The starting design was an antibody Fv directed at a DUF960 family protein from Turicibacter sanguinis. All structures and outcomes described here were computed rather than measured, and real binding may differ.

Target: MKRYLTSGVNEKVPIQIQLFCWNEYDKCNQNQESDYLHIFRIEAIQEVVGYKLNIIHEQEQPLYSCSHQINWNSLIDVDKIYIIKQDDYEIMLLAEEY

Starting design: VH: EVQLQESGPSLVKPSQTLSLTCSVTGDTSSVNNVSWIRKFPGNKLEYMGYINYSGRIYYHPSLKSRISITRDTSKNQYYLQLNSVTTEDTATYYCASNSVGVWGAGTTVTVSS VL: DIVLTQSPATLSVTPGDSVSLSCRASQSIFKTLHWYQQKSHESPRLLIKYAKTLESGIPSRFSGSGSGTDFTLSINSVETEDFGMYFCQQSLLYPLTFGGGTKLEIK

Modelled complex:
């Protein structure tokens, strides 16, 4: 299964976030409880000491939602990413691309 | 606001190397990647490749053996090098920031004896 | 490579006419389709991104529609400044590809 990303993802999503989302997607595929569409919502949380991202991984069928927090040190201009499984490839997209 | 401008020779002989520079001015921090695109006679556009903010590079497979895209971040300059040119490389060459939708003015390069 | 087919190749109109330009993709590209205008002796200018989103500074007479494989750029009441070439471009997969263009010319 070939794995791709759009030019929008390439330009706007830091590689560490891309890899995190792929890893969470892969965990669902290994368990055969995976939808064709996975949604990753990204919330930035400014802290007094440090900086955090809250990443919420969701799918509809079967219903699944799990939140993860990671330390982060820069502004991020993306609040939602999709991973979509097609017949012969998987692709990471920005919300506006779908 | 960001501006891109191409510079380099307008005439190159077959078998030589074409070297172009893209200079970025204005809001340079908004430029996350720079692409090179060329427009052939007859209005056909070809995407050649990019270099992004982290230094990651992509080359069109048909050009991979003879293209080089590099940058100098201290100068806000991006470079295209195309080796072993033929008359089929005659085109107007543009640099562009894809996500910003900003293109340089373009530079026409003729490959001729 | 994803092929984008634009039609018609040339569209001759009188200022004030409304027109539609077509772009068809060889596979689904969702909304990763963008429209550019290029006038004589100018560089391309982004008009519409992600099929439907009008770029800042572009007149509201331009609009985009479609998703998947079929996309349309519409110009409501063409003005004399609108004549030139129009290209679609996809950003789903590398290499990024462009359509062959539609020339909008005065009748």
């Amino acid at each position: 299964m070939k794995r791709y990303l759009t030019s929008g993802v390439n330009e706007k999503v830091p590689i560490q976030i891309q890899l995190f989302c792929w890893n969470e997607y892969d965990k669902c595929n290994q368990n055969q409880e995976s939808d064709y569409l996975h949604i990753f919502r990204i919330e930035a949380i400014q802290e007094v000491v440090g900086y955090k991202l809250n990443i919420i991984h969701e799918q509809e069928q079967p219903l699944y939602s799990c939140s993860h927090q990671i330390n982060w040190n820069s502004l991020i201009d993306v609040d939602k990413i999709y991973i979509i499984k097609q017949d012969d490839y998987e692709i990471m997209l920005l919300a506006e691309e779908y | 606001e960001v501006q891109l401008q191409e510079s380099g020779p307008s005439l190159v002989k077959p078998s030589q190397t074409l070297s172009l520079t893209c200079s970025v001015t204005g809001d340079t921090s908004s430029v996350n990647n720079v692409s090179w695109i060329r427009k052939f006679p007859g209005n056909k556009l070809e995407y050649m490749g990019y270099i992004n903010y982290s230094g990651r590079i992509y080359y069109h497979p048909s050009l991979k053996s003879r293209i080089s895209i590099t940058r100098d971040t201290s100068k806000n300059q991006y470079y295209l090098q195309l080796n072993s040119v033929t008359t089929e490389d005659t085109a107007t060459y543009y640099c562009a920031s894809n996500s910003v939708g900003v293109w340089g003015a373009g530079t026409t390069v003729t490959v001729s004896s | 490579d994803i092929v984008l087919t634009q039609s018609p190749a040339t569209l001759s109109v009188t200022p004030g006419d409304s027109v539609s330009l077509s772009c068809r993709a060889s596979q689904s590209i969702f909304k990763t389709l963008h429209w550019y205008q290029q006038k004589s002796h100018e560089s391309p200018r982004l008009l519409i991104k992600y099929a439907k989103t009008l770029e800042s500074g572009i007149p509201s007479r331009f609009s985009g529609s479609g998703s998947g494989t079929d996309f349309t750029l519409s110009i409501n009441s063409v003005e004399t400044e609108d004549f030139g070439m129009y290209f679609c471009q996809q950003s789903l997969l590398y290499p990024l590809t462009f359509g062959g263009g539609t020339k909008l010319e005065i009748k």

Binder residues carry H: or L: for the heavy or light chain, and target residues have no prefix. Numbering is sequential along each chain and follows no antibody scheme.

The heavy chain sat against a target helix, where H:Y50 and H:N52 hydrogen-bonded to N10, and H:N32, H:N33 and H:S99 to E11. CDR-L3 gathered around nearby S7 and reached Y4, N10 and I91. The other light-chain loops covered E96, E97 and Y98 at the target's C-terminus, with L:F30 also resting on I84. Each mutant was compared with the parent sequence, meaning the best design up to that point.

## Mutant 1: H:N33D

Predicted binding to the target after H:N33D was reduced. The CDR-H1 asparagine had hydrogen-bonded to E11. Aspartate still lay against that glutamate but offered a negative charge in place of a donor, and H:S99 lost its hold on E11 too. Repulsion was the likely cause, and the replacement was dropped.

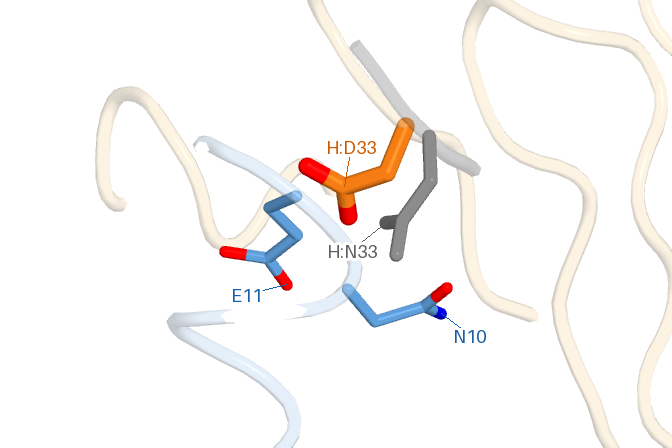
H:N33D, with the old side chain in gray, the new one in orange and target residues N10 and E11 in blue. Throughout, dashed lines are the polar contacts of just the one model drawn; the text follows the consensus of the predictions, so the two can differ.

## Mutant 2: L:S91T

Modeled next was L:S91T, which appeared to enhance binding. This CDR-L3 position kept its backbone-to-backbone hydrogen bond with S7 and gained another from its backbone to the same residue. H:S99 also bonded to S7, although some heavy-chain contact with E11 was lost. Firmer anchoring of S7 may have explained the gain, and this mutant became the parent sequence.

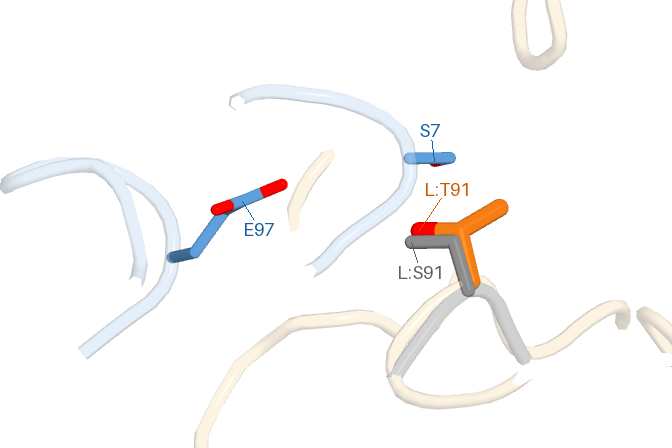
L:S91T with target residues S7 and E97.

## Mutant 3: L:T32I

The predicted grip of the L:T32I variant loosened sharply. The CDR-L1 threonine had rested against E97. With isoleucine the binder could not be placed reliably, so no new contacts could be read. A larger, wholly nonpolar side chain may have been a poor neighbor for the glutamate, and threonine stayed.

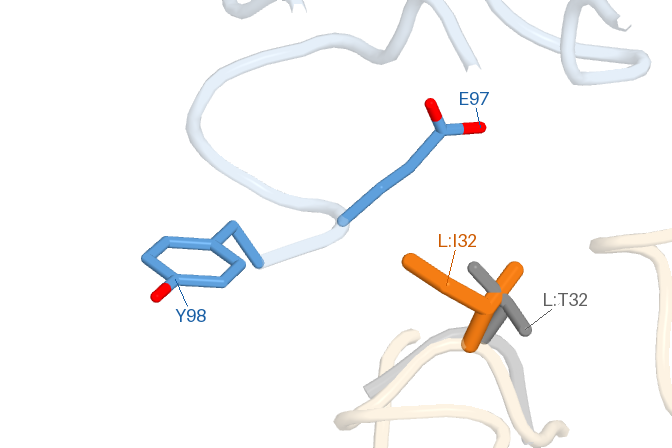
L:T32I laid onto the earlier design's pose, with target residues E97 and Y98.

## Mutant 4: H:N33Y/L:Y50I/L:L96W

Computed binding improved after H:N33Y/L:Y50I/L:L96W. H:Y33 spread across N10 and E11, where asparagine had touched only E11. In CDR-L2, L:I50 gave up tyrosine's hydrogen bond to E96 but stayed against E96 and E97. In CDR-L3, L:W96 pressed on S7, which leucine had only grazed.

Elsewhere, H:Y53 gained a hydrogen bond to the I15 backbone, while H:Y50 and H:S99 lost theirs to the helix. Broader aromatic packing plausibly outweighed the losses, but no single replacement could be credited. All three entered the parent sequence.

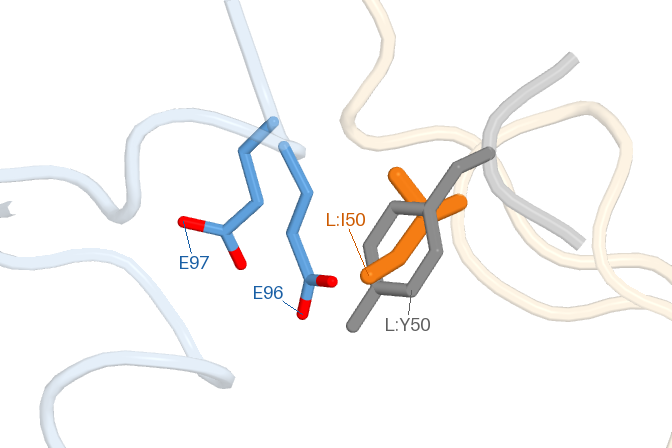
L:Y50I with target residues E96 and E97.

## Mutant 5: H:Y53L/H:S99E/L:I50T

In the model, H:Y53L/H:S99E/L:I50T left binding essentially unaffected. Leucine in CDR-H2 lost the bond to I15. H:E99 in CDR-H3 gained a backbone hydrogen bond to E11 but brought a like charge close to it, and L:T50 packed much as isoleucine had. These effects may have been small or may have canceled, and none of the replacements was kept.

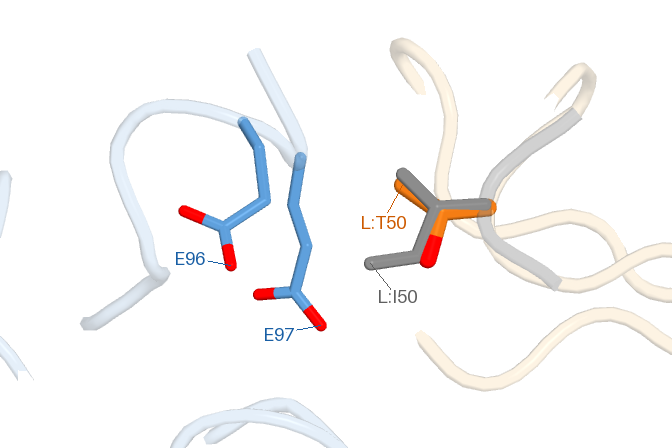
L:I50T with target residues E96 and E97.

## Mutant 6: L:Y94T

The modeled grip of the L:Y94T variant tightened. The CDR-L3 tyrosine had leaned on Y4, which threonine scarcely reached, and H:S99 regained its backbone hydrogen bond to E11. Reduced contact with Y4 did not itself explain a gain, but removing the ring may have let the binder settle better on the helix. L:T94 joined the parent sequence.

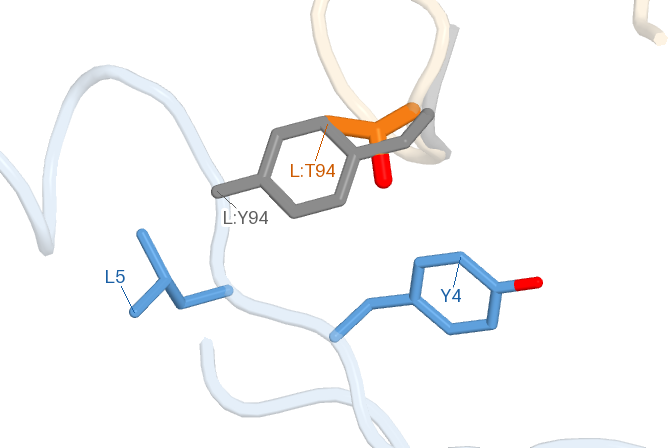
L:Y94T with target residues Y4 and L5.

## Mutant 7: H:N98S

Expected binding after H:N98S was about the same. The shorter CDR-H3 side chain nearly lost touch with E11, and neighboring H:S99 lost its hydrogen bonding to that residue. These contacts apparently contributed little, and the parent sequence stood.

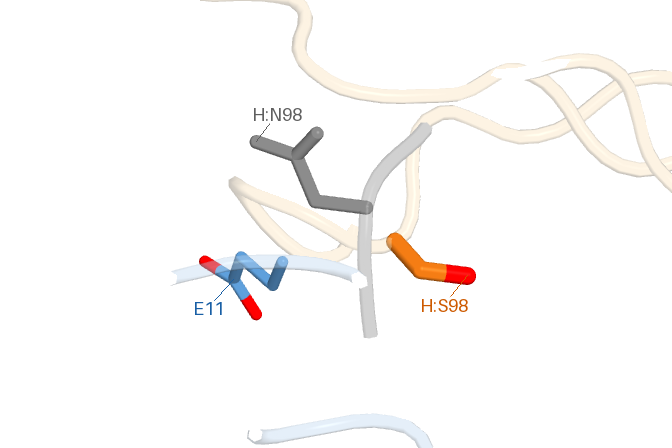
H:N98S with target residue E11.

## Mutant 8: H:S99R

When H:S99R was modeled, it appeared to impair binding severely. Serine had hydrogen-bonded to E11 through backbone and side chain. Arginine can pair with glutamate, yet here it made no lasting target contact, and L:W96 came away from T6. It was probably too bulky for this spot despite its complementary charge, and it was discarded.

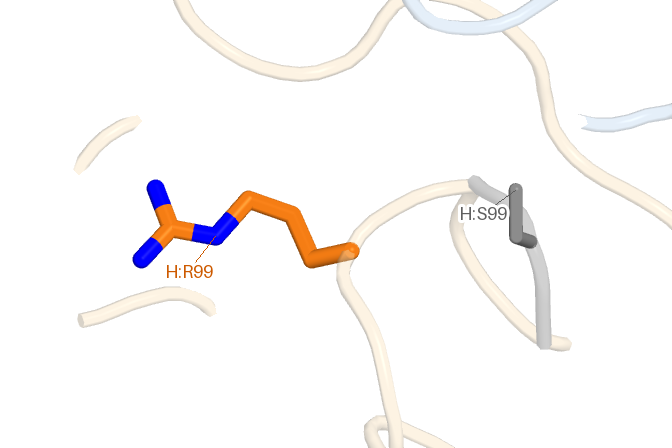
H:S99R, with the old binder laid onto the new pose and no target residue close enough to be drawn.

## Mutant 9: H:N32H

The predicted grip of the H:N32H variant neither tightened nor loosened. Like asparagine, histidine can donate a hydrogen bond, and in CDR-H1 it reproduced both the bond to the E11 backbone and the packing against E11. H:S99 lost its backbone bond at no evident cost. Asparagine was retained.

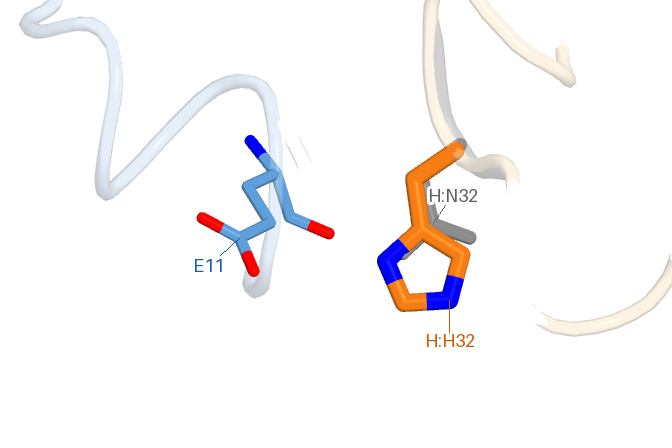
H:N32H with target residue E11.

## Mutant 10: L:F30Y

Computed binding after L:F30Y was essentially unchanged. The CDR-L1 ring still lay on I84 and Y98, and the added hydroxyl bonded to Q86. Such a bond may merely replace one to water, which would explain the lack of benefit. The replacement was not carried forward.

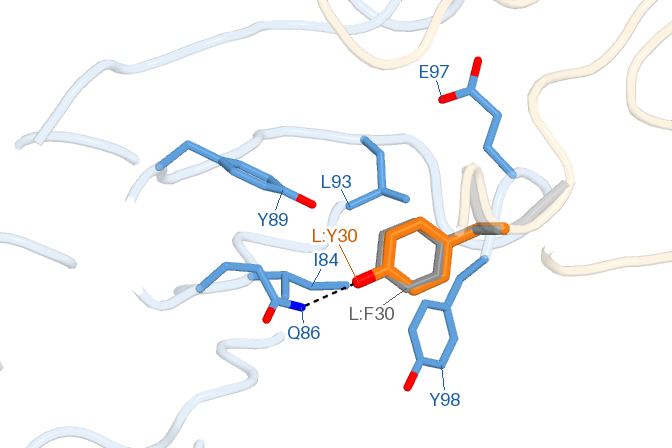
L:F30Y with target residues including I84, Q86 and Y98.

## Mutant 11: H:Y33F/L:K31R/L:L93V

Modeled together, H:Y33F/L:K31R/L:L93V appeared to impair binding. Each new residue kept its predecessor's partners: N10 and E11 for H:F33, E97 and Y98 for L:R31, and Y4 and Y89 for L:V93. However, H:N32 and H:N98 let go of E11, while H:Y50 bonded to N10 and H:Y53 to the V13 backbone. A shift along the helix may have been costly, but this mutant could not assign the blame. The set was rejected.

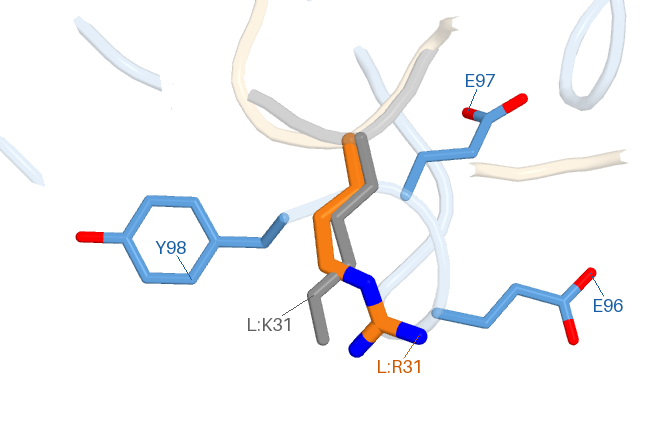
L:K31R with target residues E96, E97 and Y98.

## Mutant 12: L:K31R

With L:K31R alone, the predicted grip held steady. Arginine preserved this CDR-L1 position's backbone bond with E97 and its packing on E97 and Y98, and added a bond to the Y98 backbone. The preceding loss therefore more likely arose from H:Y33F, L:L93V or the combination. Lysine stayed.

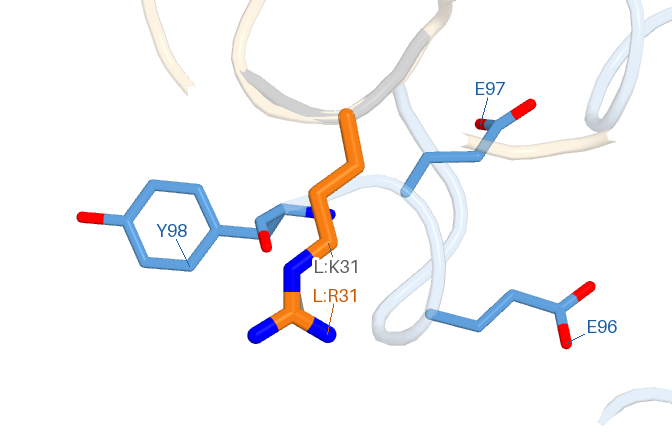
L:K31R with target residues E96, E97 and Y98.

## Mutant 13: H:N32K

Expected binding after H:N32K remained about level. Lysine stayed against E11 but lost asparagine's hydrogen bond to its backbone and formed no salt bridge. That bond thus seemed dispensable, and the parent sequence was unchanged.

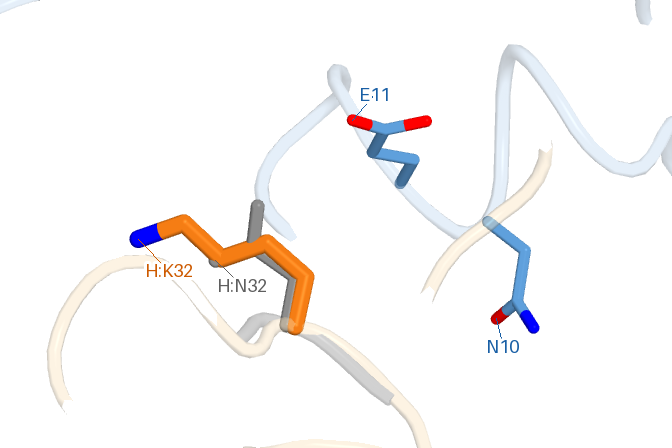
H:N32K with target residues N10 and E11.

## Mutant 14: L:T91S

The reversion L:T91S appeared to leave modeled binding unaffected. Serine kept the backbone and side-chain hydrogen bonds to S7 and lost only threonine's packing there. Threonine had helped earlier, so its value apparently depended on its surroundings, perhaps because L:W96 now also covered S7. It remained in the parent sequence.

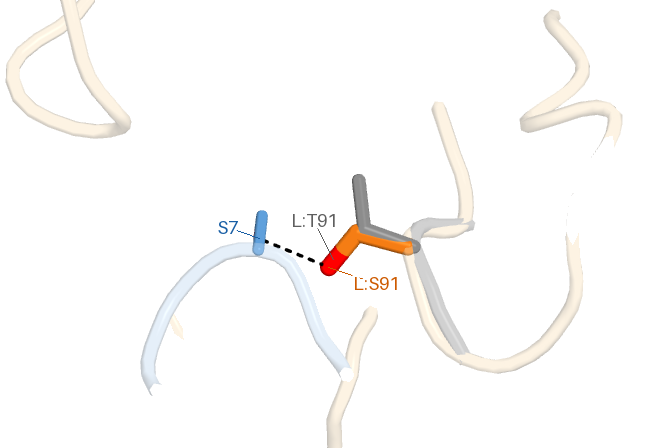
L:T91S with target residue S7.

## Mutant 15: H:N98Q/H:S99G/L:I50G

The computed grip of the H:N98Q/H:S99G/L:I50G variant was neither tighter nor looser. H:Q98 drifted from E11, H:G99 only brushed it without hydrogen bonding, and L:G50 no longer held E96 or E97. A new bond from H:N32 to E11 may have compensated, or the lost contacts may have mattered little. None of the three was adopted.

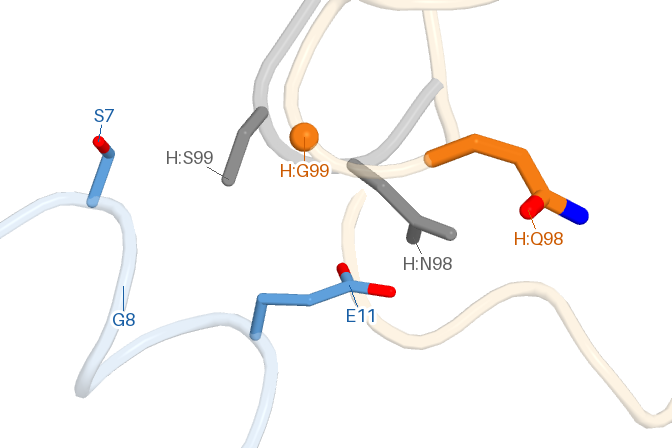
H:N98Q/H:S99G with target residues S7, G8 and E11.

## Mutant 16: L:L93F

Predicted binding fell after L:L93F. Phenylalanine kept the CDR-L3 leucine's contacts with Y4 and Y89 and extended to I91, while L:F30 gained contact with the target's L93. The added contacts did not explain the decline, though the rigid ring may have fitted less comfortably. Leucine was kept.

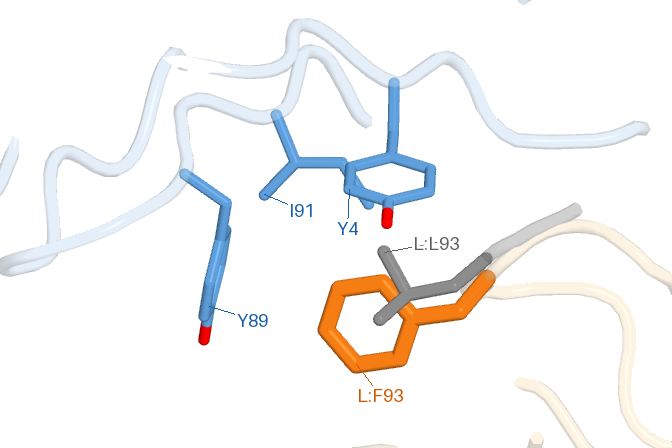
L:L93F with target residues Y4, Y89 and I91.

## Mutant 17: L:T94V

As modeled, L:T94V made no appreciable difference to binding. Valine, similar in shape but lacking the hydroxyl, rested on Y4 where threonine had only skimmed it. Compact size therefore seemed to matter more here than polarity. Threonine stayed.

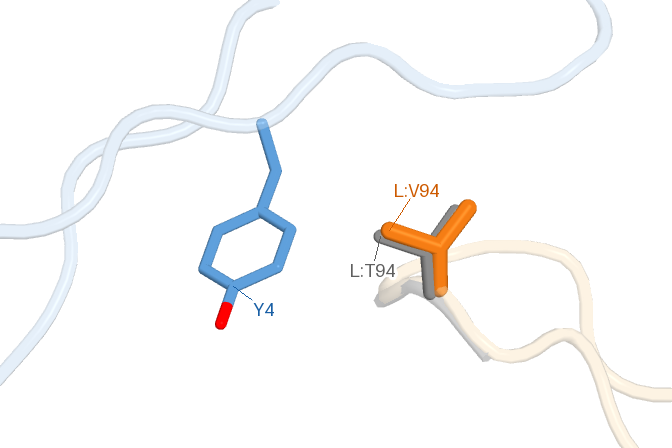
L:T94V with target residue Y4.

## The resulting design

The best design was mutant 6, carrying H:N33Y/L:Y50I/L:S91T/L:Y94T/L:L96W. It was predicted to bind far better than the starting design, and its interface was modeled with confidence.

Final design: VH: EVQLQESGPSLVKPSQTLSLTCSVTGDTSSVNYVSWIRKFPGNKLEYMGYINYSGRIYYHPSLKSRISITRDTSKNQYYLQLNSVTTEDTATYYCASNSVGVWGAGTTVTVSS VL: DIVLTQSPATLSVTPGDSVSLSCRASQSIFKTLHWYQQKSHESPRLLIKIAKTLESGIPSRFSGSGSGTDFTLSINSVETEDFGMYFCQQTLLTPWTFGGGTKLEIK

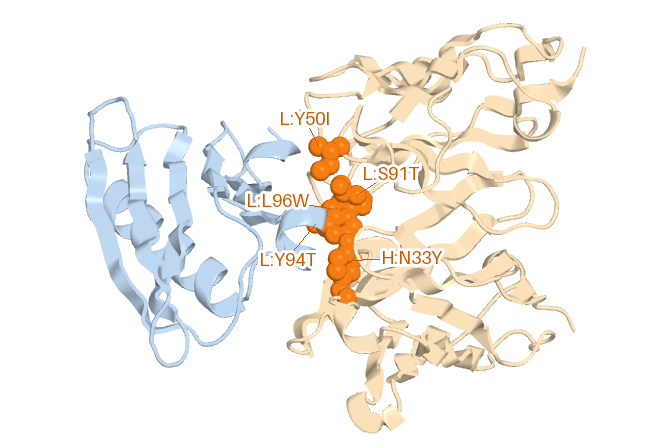
The whole final complex, with the target in pale blue, the binder in pale orange and side chains that differ from the start as orange spheres.

## What the predictions favored

On the helix bearing S7, N10 and E11, the predictions favored aromatic packing by H:Y33 and L:W96, although these were gained only together with L:I50. Threonine or serine at L:91 supplied hydrogen bonds to S7, and H:N52, never varied, bonded to N10. Near Y4, a compact threonine or valine suited L:94, and leucine suited L:93.

At the target's C-terminus, the favored designs had an aromatic ring at L:30 against I84 and Y98, lysine or arginine at L:31 with its backbone bonded to E97, and threonine at L:32. H:32, H:98 and L:50 accepted varied side chains.

The replacements most strongly disfavored were isoleucine at L:32 and arginine at H:99, followed by aspartate at H:33 and aromatic rings at L:93 or L:94. An extra hydrogen bond or an opposite charge was not enough by itself to improve predicted binding.